# Minibinder variants against a Mucilaginibacter phage tail assembly protein

The target was a phage tail assembly protein from Mucilaginibacter.

Target sequence: MIEKTLKTTHGKLRVEIPTQLNDITLGQMMAMQAKPNLNDIEAISILSGVAVDDLNSVKNIQDFQAFSDTVLALSYQIKYLYNSDAVPKQVNFLLPQSGRPKTVKILQNLSVEPAGAFMAAKEIIADEVNKHIEQYGEDDWKENFNPSLNASCQVLAHYFFCRATGKKYNEYEAEEFTTEIKKMRVTEALPIA

Starting binder sequence: SSLMLQFIAYMQKQMKKIAEVMDKEKKNPENKEKYDRMAEDLINEMFAGAGVFFELLEEEAKQ

Structure prediction before any mutation:
């Protein structure tokens, strides 16, 4: 983490951003990818949780120089994420009903998933295809097909819902569980607490 | 590199394969049953790979 207290027209503003990709959440990664020409203030806003309007009230714009190299490095790392073939072991979740963290272990048991989870995965992927057809056309969508990170989070939510919550599969609750998937860190290892 | 990010890339690669089968089915409706089974097999493979990815995350966390 890199932290600096900045002077604004309204007082002091504490700004803290992650310095490593491992400290970024999937939701932050999605926000960074949503806008193709993200400027430094917008990136600092996503990474810090500080509103753009509050960052714009900083008196000395040179104060943002402390974050510029970190933002550039993280943006570069996000761009080149897909060069590895190693497999993750576990993730931590916050349960929606209790708000408490829960560690979900990966089981070697590849049991049959509920039919609802298979149908949801098919629907999510079909929706991604339709979005790309609308954007790129019938002739070009395949060459440009890049399933969104949100679609990946939705599929994972349906896959892990029963294991993570101990509940019977429910399509609507599993879809809502996507919010908890988005809280996961973009790290290769999440410890068992 | 991050195992979680590799897992996301794996998921996106598997979704691309499934999308290609769905496209082939749309273009070859006479072979719908064949492509439906191929899509189901690929979804099973995607879920199995997700399970293996999470096992490796647990093993790395022990070190």
């Amino acid at each position: 983490m890199i932290e600096k207290t900045l002077k604004t027209t309204h007082g002091k503003l504490r700004v803290e951003i992650p310095t490593q990709l491992n400290d970024i959440t999937l939701g932050q990664m999605m926000a960074m990818q949503a806008k193709p020409n993200l400027n430094d203030i917008e990136a600092i806003s996503i990474l810090s949780g500080v509103a753009v309007d509050d960052l714009n009230s900083v008196k000395n714009i040179q104060d943002f120089q402390a974050f510029s190299d970190t933002v550039l490095a993280l943006s570069y790392q996000i761009k080149y994420l897909y060069n590895s073939d190693a497999v993750p072991k576990q993730v931590n979740f916050l349960l929606p009903q209790s708000g408490r963290p829960k560690t979900v272990k990966i089981l070697q048991n590849l049991s049959v998933e509920p039919a609802g989870a298979f149908m949801a995965a098919k629907e999510i992927i079909a929706d991604e295809v339709n979005k790309h057809i609308e954007q790129y056309g019938e002739d070009d969508w395949k060459e440009n097909f890049n399933p969104s990170l949100n679609a990946s989070c939705q599929v994972l939510a349906h896959y892990f819902f029963c294991r993570a919550t101990g509940k019977k599969y429910n399509e609507y609750e599993a879809e809502e569980f996507t919010t908890e998937i988005k809280k996961m860190r973009v790290t290769e290892a999440l410890p068992i607490a | 590199s991050s195992l979680m990010l590799q897992f996301i890339a794996y998921m996106q690669k598997q979704m691309k394969k499934i999308a290609e089968v769905m496209d082939k089915e749309k273009k070859n409706p006479e072979n719908k049953e064949k492509y439906d089974r191929m899509a189901e097999d690929l979804i099973n493979e995607m879920f199995a790979g997700a399970g293996v990815f999470f096992e490796l995350l647990e093993e790395e966390a022990k070190q």

All structures and binding outcomes here came from computed predictions of the interface, not from measurements.

## 1. p.Ser1Met

Ser1, at the binder's N-terminal tip, had no consistent contact with the target. With methionine there, the variant scored about level with the starting design, which remained the current lead. Met1 lay against target Leu81, and in a shifted pose binder Asn44 reached target Leu110. A contact made from a flexible chain end may have been too loose to matter.

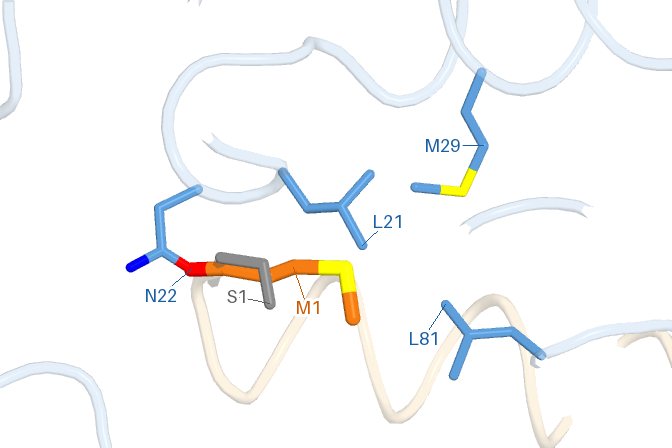
The change p.Ser1Met near target Leu21, Met29 and Leu81, with the old side chain gray, the new one orange and target residues blue. In every panel, a dashed line is a polar contact in that particular model; the text goes by what most predictions agree on, which may be fewer bonds.

## 2. p.Glu59His

Glu59, near the end of the binder's second helix, had no regular partner on the target. The histidine variant scored on a par with the current lead and was not kept. Although the pose moved, His59 found no partner either, suggesting that this position lay outside the interface.

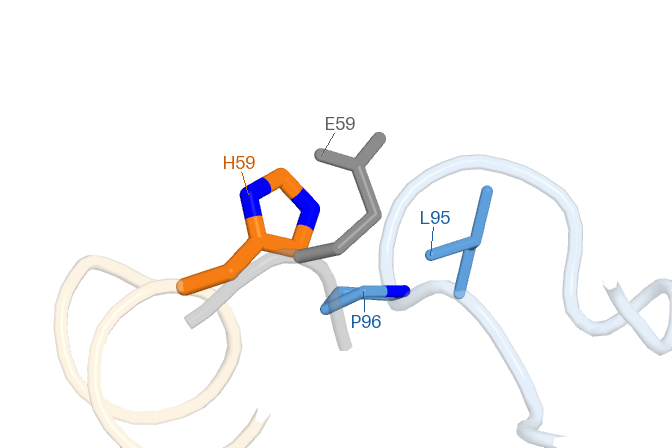
The change p.Glu59His, shown with target Leu95 and Pro96.

## 3. p.Ser1Tyr, p.Ile43Thr and p.Leu57Trp

Binder Ser1 was free, while in the second helix Ile43 rested on target Phe118 and Lys122, and Leu57 on target Ala189. Together the three changes scored below the current lead.

In a shifted pose, Tyr1 met target Ala86, and Trp57 covered target Met184, Glu188 and Ala189, hydrogen bonding to the Glu188 backbone. Thr43 kept target Phe118 but lost Lys122. The smaller, more polar threonine may have cost more than the aromatic rings added, though no change was tested alone.

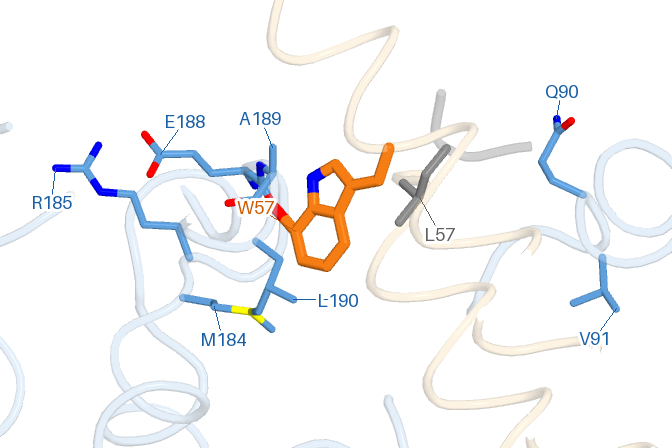
The change p.Leu57Trp beside target Met184, Glu188 and Ala189.

## 4. p.Leu3Tyr, p.Phe7Tyr and p.Ile18Leu

In the binder's first helix, Leu3 made no lasting contact, Phe7 touched target Leu156, and Ile18 touched target Ile125. This variant scored below the current lead.

Tyr3 reached target Phe93 and Leu94, with a hydrogen bond to the Leu94 backbone. Tyr7 and Leu18 kept their predecessors' partners, but binder Met22 traded target Lys122 and Ile125 for Ala126. A hydroxyl near a nonpolar surface at position 7, or disturbed packing around position 18, could have been responsible.

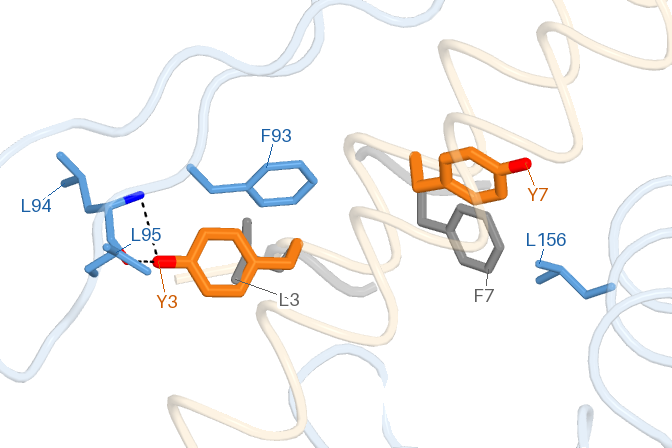
The changes p.Leu3Tyr and p.Phe7Tyr with target Phe93, Leu94 and Leu156.

## 5. p.Phe53Ala, p.Phe54Tyr and p.Glu55Met

Of these three neighbours in the binder's second helix, only Phe54 had a steady partner, target Phe160. The variant scored about even with the current lead, which stayed in place.

The pose shifted, and Tyr54 contacted target Phe160 and Arg163. Ala53 only grazed target Phe93, and Met55 remained free. Tyrosine preserved the aromatic contact, which probably explained why the set was tolerated.

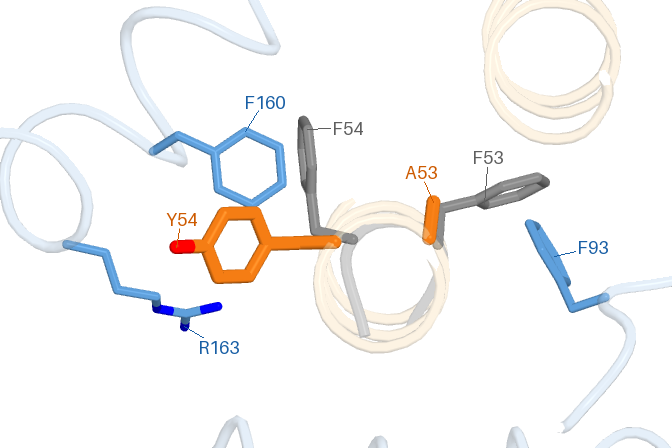
The changes p.Phe54Tyr and p.Phe53Ala with target Phe93, Phe160 and Arg163.

## 6. p.Leu5Phe, p.Ile18Met and p.Glu60Tyr

Binder Leu5 sat in a hydrophobic cluster of target Leu21, Met29, Leu81 and Val186. Ile18 lay on target Ile125, and Glu60 brushed target Ala189. The combination came in below the current lead.

In the altered pose, Phe5 retained only target Val186. Met18 touched target Lys122 and Ile125, and Tyr60 just reached target Asn22. The likeliest cost was at position 5, where a rigid ring apparently could not fit the space that the branched leucine had filled.

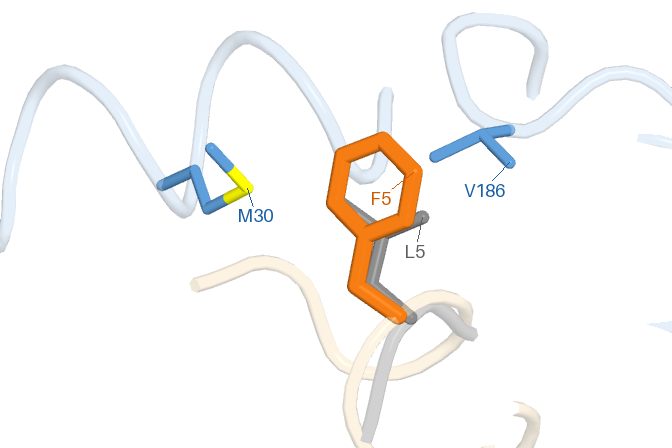
The change p.Leu5Phe near target Met30 and Val186.

## 7. p.Met4His and p.Phe53Val

Met4, early in the binder's first helix, lay against target Met184 and Val186, whereas Phe53 had no stable contact. Changing both gave a score below the current lead.

His4 kept both partners, added target Thr187 and Glu188, and hydrogen bonded to the target backbone from Arg185 to Glu188. Val53 stayed clear of the target. Burying a polar group means stripping away its water, and the new bonds may not have repaid that cost, although an effect of Val53 could not be excluded.

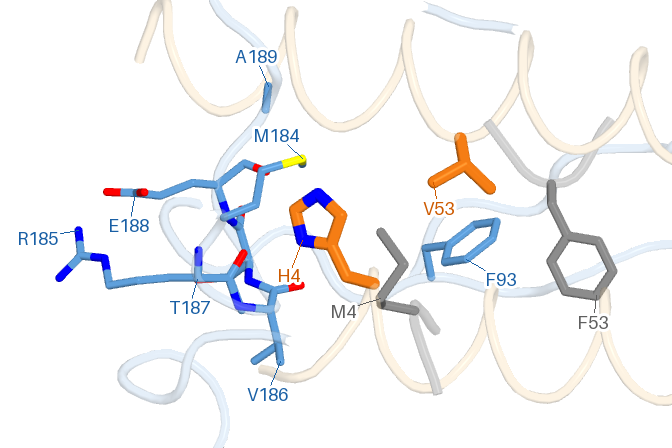
The changes p.Met4His and p.Phe53Val with target Phe93 and the stretch from Met184 to Ala189.

## 8. p.Leu57Ile

Binder Leu57 touched target Ala189 from late in the second helix. Its isomer isoleucine scored much the same as the current lead and was not adopted. Ile57 lost that contact and only skimmed target Met184, so leucine's contact had probably contributed little.

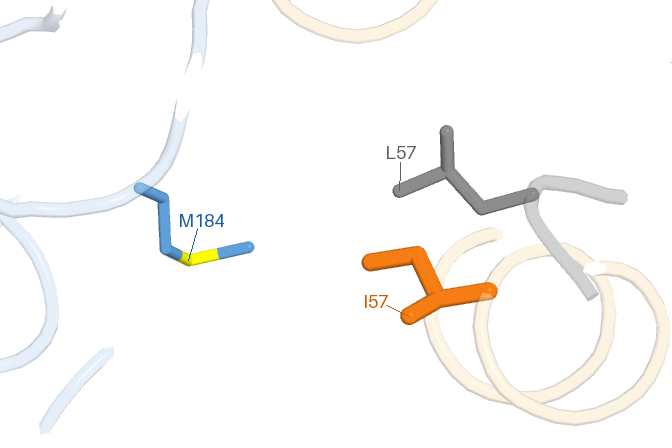
The change p.Leu57Ile near target Met184.

## 9. p.Met11Tyr and p.Ala50Glu

Binder Met11 lay on target Val155 and Leu156, and Ala50, on the other binder helix, faced target Tyr159. This pair of changes scored far below the current lead.

No reliable pose emerged, so the new contacts could not be read. Both positions had faced one largely nonpolar target helix, where a buried glutamate charge, a bulky tyrosine or both could plausibly have disrupted the fit.

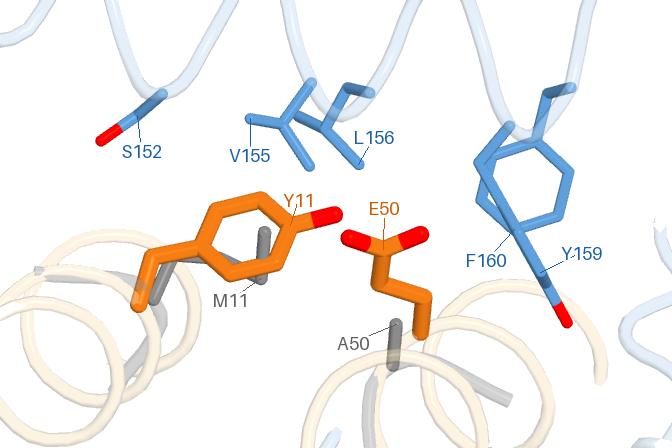
The changes p.Ala50Glu and p.Met11Tyr with target Val155, Leu156 and Tyr159.

## 10. p.Ser1Met and p.Met4Phe

Binder Ser1 had no fixed partner, and Met4 contacted target Met184 and Val186. The variant roughly tied with the current lead, and neither change was retained.

The pose shifted, with Phe4 against target Leu26 and Met184 and Met1 in slight contact with target Leu81. Set beside the histidine variant, this suggested that position 4 could accept a ring if it was nonpolar.

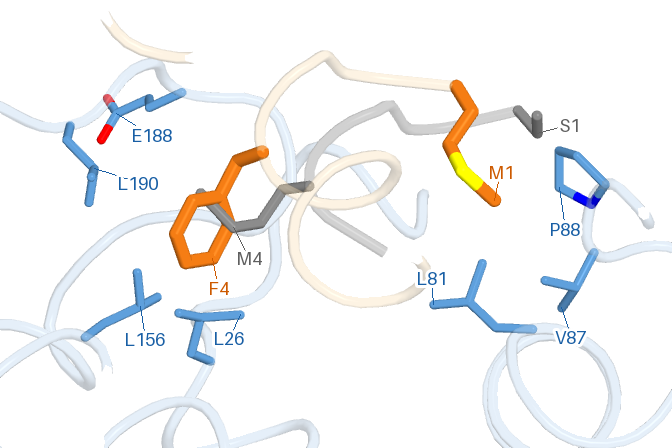
The changes p.Met4Phe and p.Ser1Met with target residues including Leu26 and Leu81.

## 11. p.Ala19Ile, p.Phe47Tyr and p.Phe54Trp

Binder Ala19 touched target Phe145, and Phe54 touched target Phe160. Binder Phe47 nestled among target Glu113, Ala117, Phe118 and Tyr159, with its backbone hydrogen bonded to Tyr159. Enlarging all three put the score far below the current lead.

The binder could not be placed with confidence, leaving no contacts to explain the result. Crowding at one or more of these already occupied sites was a reasonable guess.

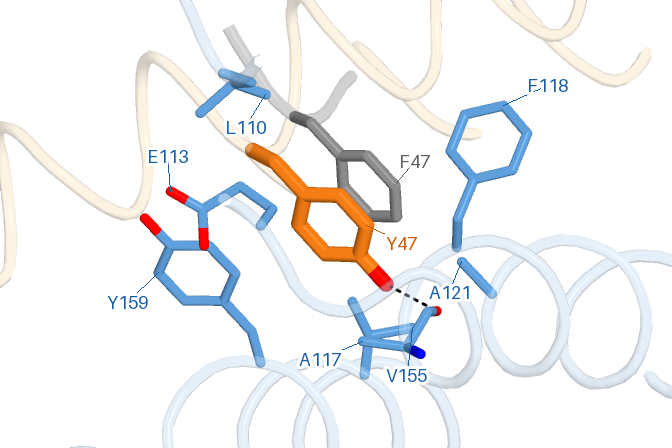
The change p.Phe47Tyr with target Glu113, Ala117, Phe118 and Tyr159.

## 12. p.Glu60Thr

Glu60, near the binder's C-terminus, made only glancing contact with target Ala189. Threonine scored level with the current lead and was not carried forward. Thr60 had no consistent partner, so neither the charge nor the length of this side chain seemed important.

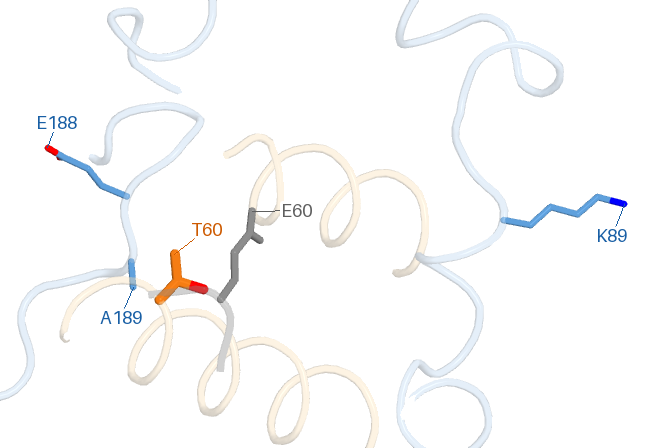
The change p.Glu60Thr with target Lys89, Glu188 and Ala189.

## 13. p.Met22Leu

Met22, late in the binder's first helix, leaned on target Lys122 and Ile125. The score with leucine was comparable, leaving the current lead unchanged.

Leu22 held both partners and added target Ala126. Elsewhere, binder Asp36 formed a salt bridge with target Lys122, while binder Leu57 left target Ala189. The two nonpolar side chains appeared interchangeable here.

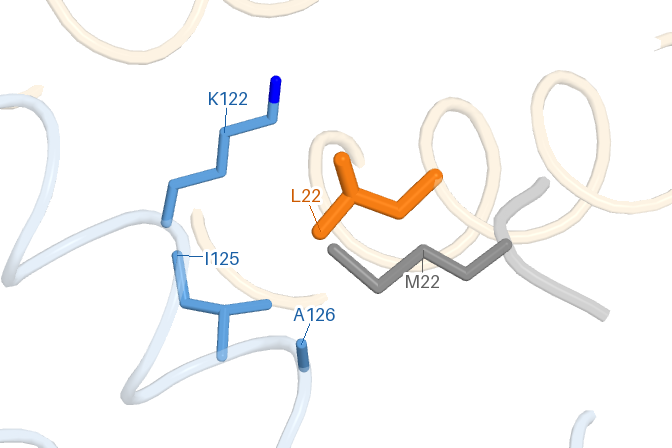
The change p.Met22Leu beside target Lys122, Ile125 and Ala126.

## 14. p.Ile8Phe and p.Ala50Met

Ile8 in the binder's first helix touched only target Leu149, and Ala50 in the second touched only target Tyr159. The variant scored above the current lead and replaced it, carrying both changes forward.

In a shifted pose, Phe8 reached target Leu26, Leu149, Ser152 and Cys153, while Met50 spread over target Val155, Leu156 and Tyr159. Binder Gln12 gained a hydrogen bond to target Asn146, and binder Leu57 lost target Ala189. The larger nonpolar side chains probably filled spare room, though their contributions could not be separated. A nonpolar preference at position 50 also fitted the earlier glutamate result.

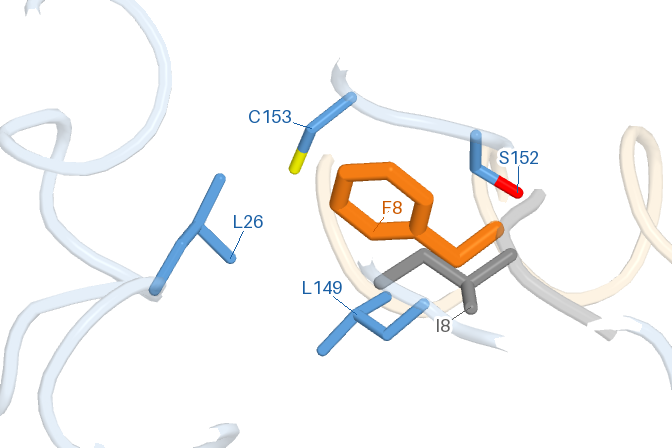
The change p.Ile8Phe among target Leu26, Leu149, Ser152 and Cys153.

## 15. p.Leu57Met

In the current lead, binder Leu57 no longer had a steady target contact. Methionine lifted the score above that design, and this variant became the current lead.

Met57 reached target Ala189. As the pose adjusted, binder Leu5 picked up target Leu21, binder Gln12 met target Tyr82, and binder Lys13 formed a salt bridge with target Asp85. The gain belonged to this single change, perhaps because a flexible, unbranched chain could reach the target while letting the first helix settle.

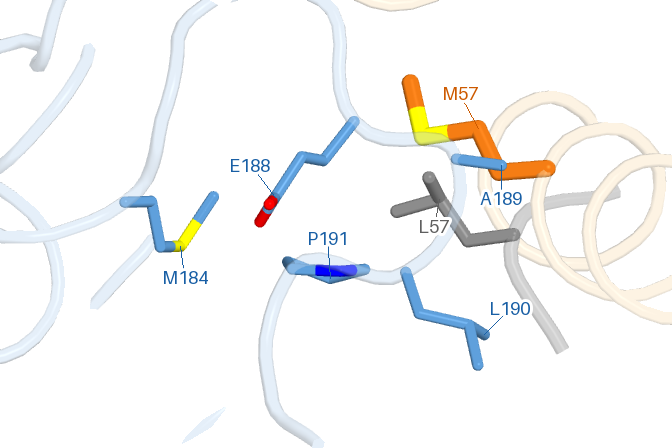
The change p.Leu57Met near target Met184, Ala189 and Leu190.

## 16. p.Met15Tyr, p.Phe47Trp and p.Val52His

Binder Met15 was surrounded by target Ile125, Pro147, Ala151, Ser152 and Val155. Phe47 sat against target Ala117, Phe118, Ala121 and Tyr159, and Val52 against target Gln90, Val91 and Leu94. The resulting score fell far below the current lead.

Tyr15 kept most partners and hydrogen bonded to the backbone of target Ala151, Trp47 added target Val155, and His52 moved to target Phe93 and Ile106. The pose shifted, and binder Lys13 lost its salt bridge. These contacts did not explain so large a drop, although bigger rings may have strained two snug sites.

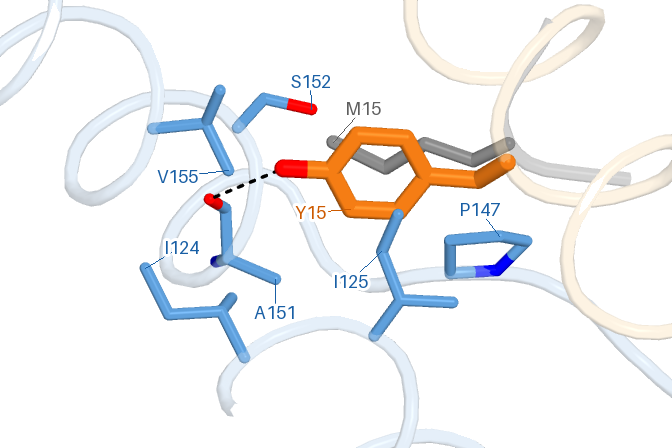
The change p.Met15Tyr among target Ile125, Pro147, Ala151 and Val155.

## 17. p.Met4Tyr and p.Phe8Tyr

Binder Met4 now touched target Val186 and Thr187, and Phe8 touched target Leu26, Leu149 and Ser152. The double tyrosine variant scored below the current lead.

Tyr8 kept the same partners. Tyr4 lay along target Met184 and Val186 to Ala189, hydrogen bonding to the target backbone at Glu188 and Leu190. In the shifted pose, binder Glu45 and Val52 lost contacts. As with histidine at position 4, polar groups may have been poorly suited to these hydrophobic surroundings despite the extra bonds.

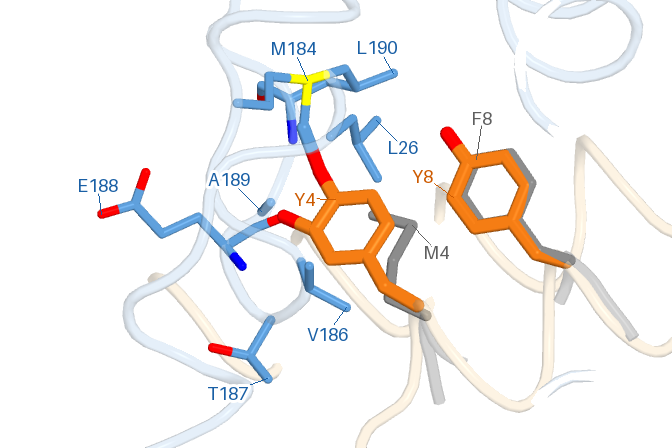
The changes p.Met4Tyr and p.Phe8Tyr with target Leu26, Met184, Val186 and Glu188.

## 18. p.Phe8Met, p.Ala39Ile and p.Phe54Leu

Binder Phe8 contacted target Leu26, Leu149 and Ser152. In the second helix, Ala39 was free and Phe54 lay on target Leu156, Tyr159 and Phe160. This variant scored above the current lead, and all three changes were kept.

Met8 touched only target Leu149, Ile39 grazed target Lys122, and Leu54 retained all three partners. Binder Met4 gained target Leu26, and binder Gln12 hydrogen bonded to the backbone of target Pro147. Replacing two rigid rings may have eased the packing, but no single change could be credited. The result also hinted that Met50 had mattered more than Phe8 in variant 14.

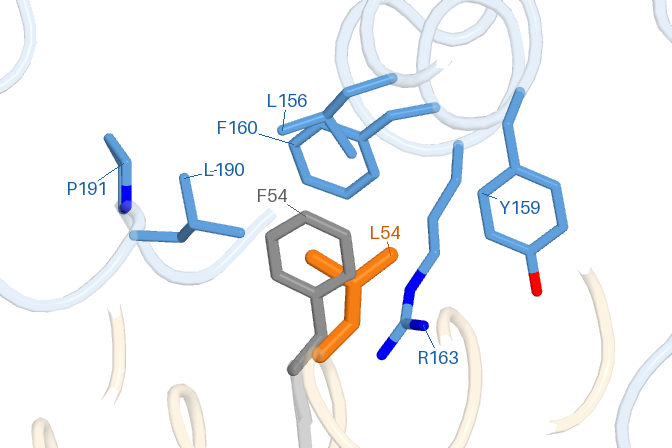
The change p.Phe54Leu beside target Leu156, Tyr159 and Phe160.

## The final design and what the predictions favored

Variant 18 was the best overall, and its predicted binding scored far above that of the start. It differed from the start by p.Ile8Met, p.Ala39Ile, p.Ala50Met, p.Phe54Leu and p.Leu57Met.

Final binder sequence: SSLMLQFMAYMQKQMKKIAEVMDKEKKNPENKEKYDRMIEDLINEMFAGMGVFLELMEEEAKQ

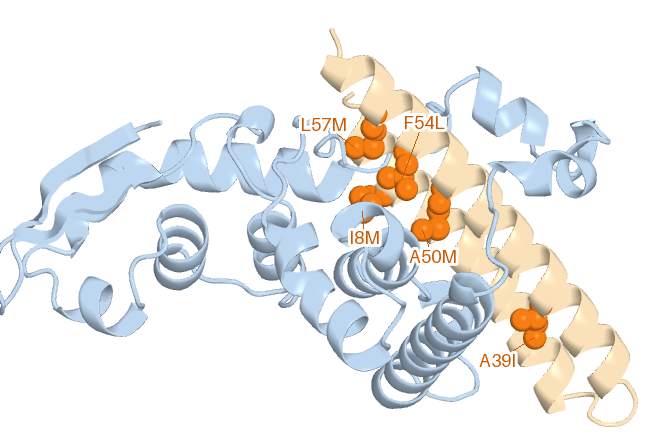
The whole final complex, with the target pale blue, the binder pale orange and side chains that differ from the start as orange spheres.

The predictions favored a broad nonpolar face across both binder helices. On the first, Met4 and Leu5 covered the patch around target Leu21, Leu26 and Val186. Binder Phe7, Met8 and Met11 followed the target helix from Leu149 to Leu156, and binder Met15, Ile18 and Met22 gathered around target Ile125. Polar links joined binder Gln12 to the backbone of target Pro147, binder Asp23 to target Lys142, and binder Lys26 to target Glu138.

On the second helix, the favored designs kept Ile43 and Phe47 against target Phe118. They placed aliphatic Met50 and Leu54 over target Leu156 and Tyr159, and Met57 near target Ala189 and Leu190. Single changes at binder positions 1, 59 and 60 made little difference.

The warnings were less certain, because each came from combined changes. The predictions disfavored variants with polar rings at binder positions 4, 7 or 8, threonine at 43, a charge at 50, or bulkier side chains at 5, 11, 15, 19 or 47. Overall, they favored hydrophobic side chains sized to their sites over added bulk or extra hydrogen bonds to the target backbone.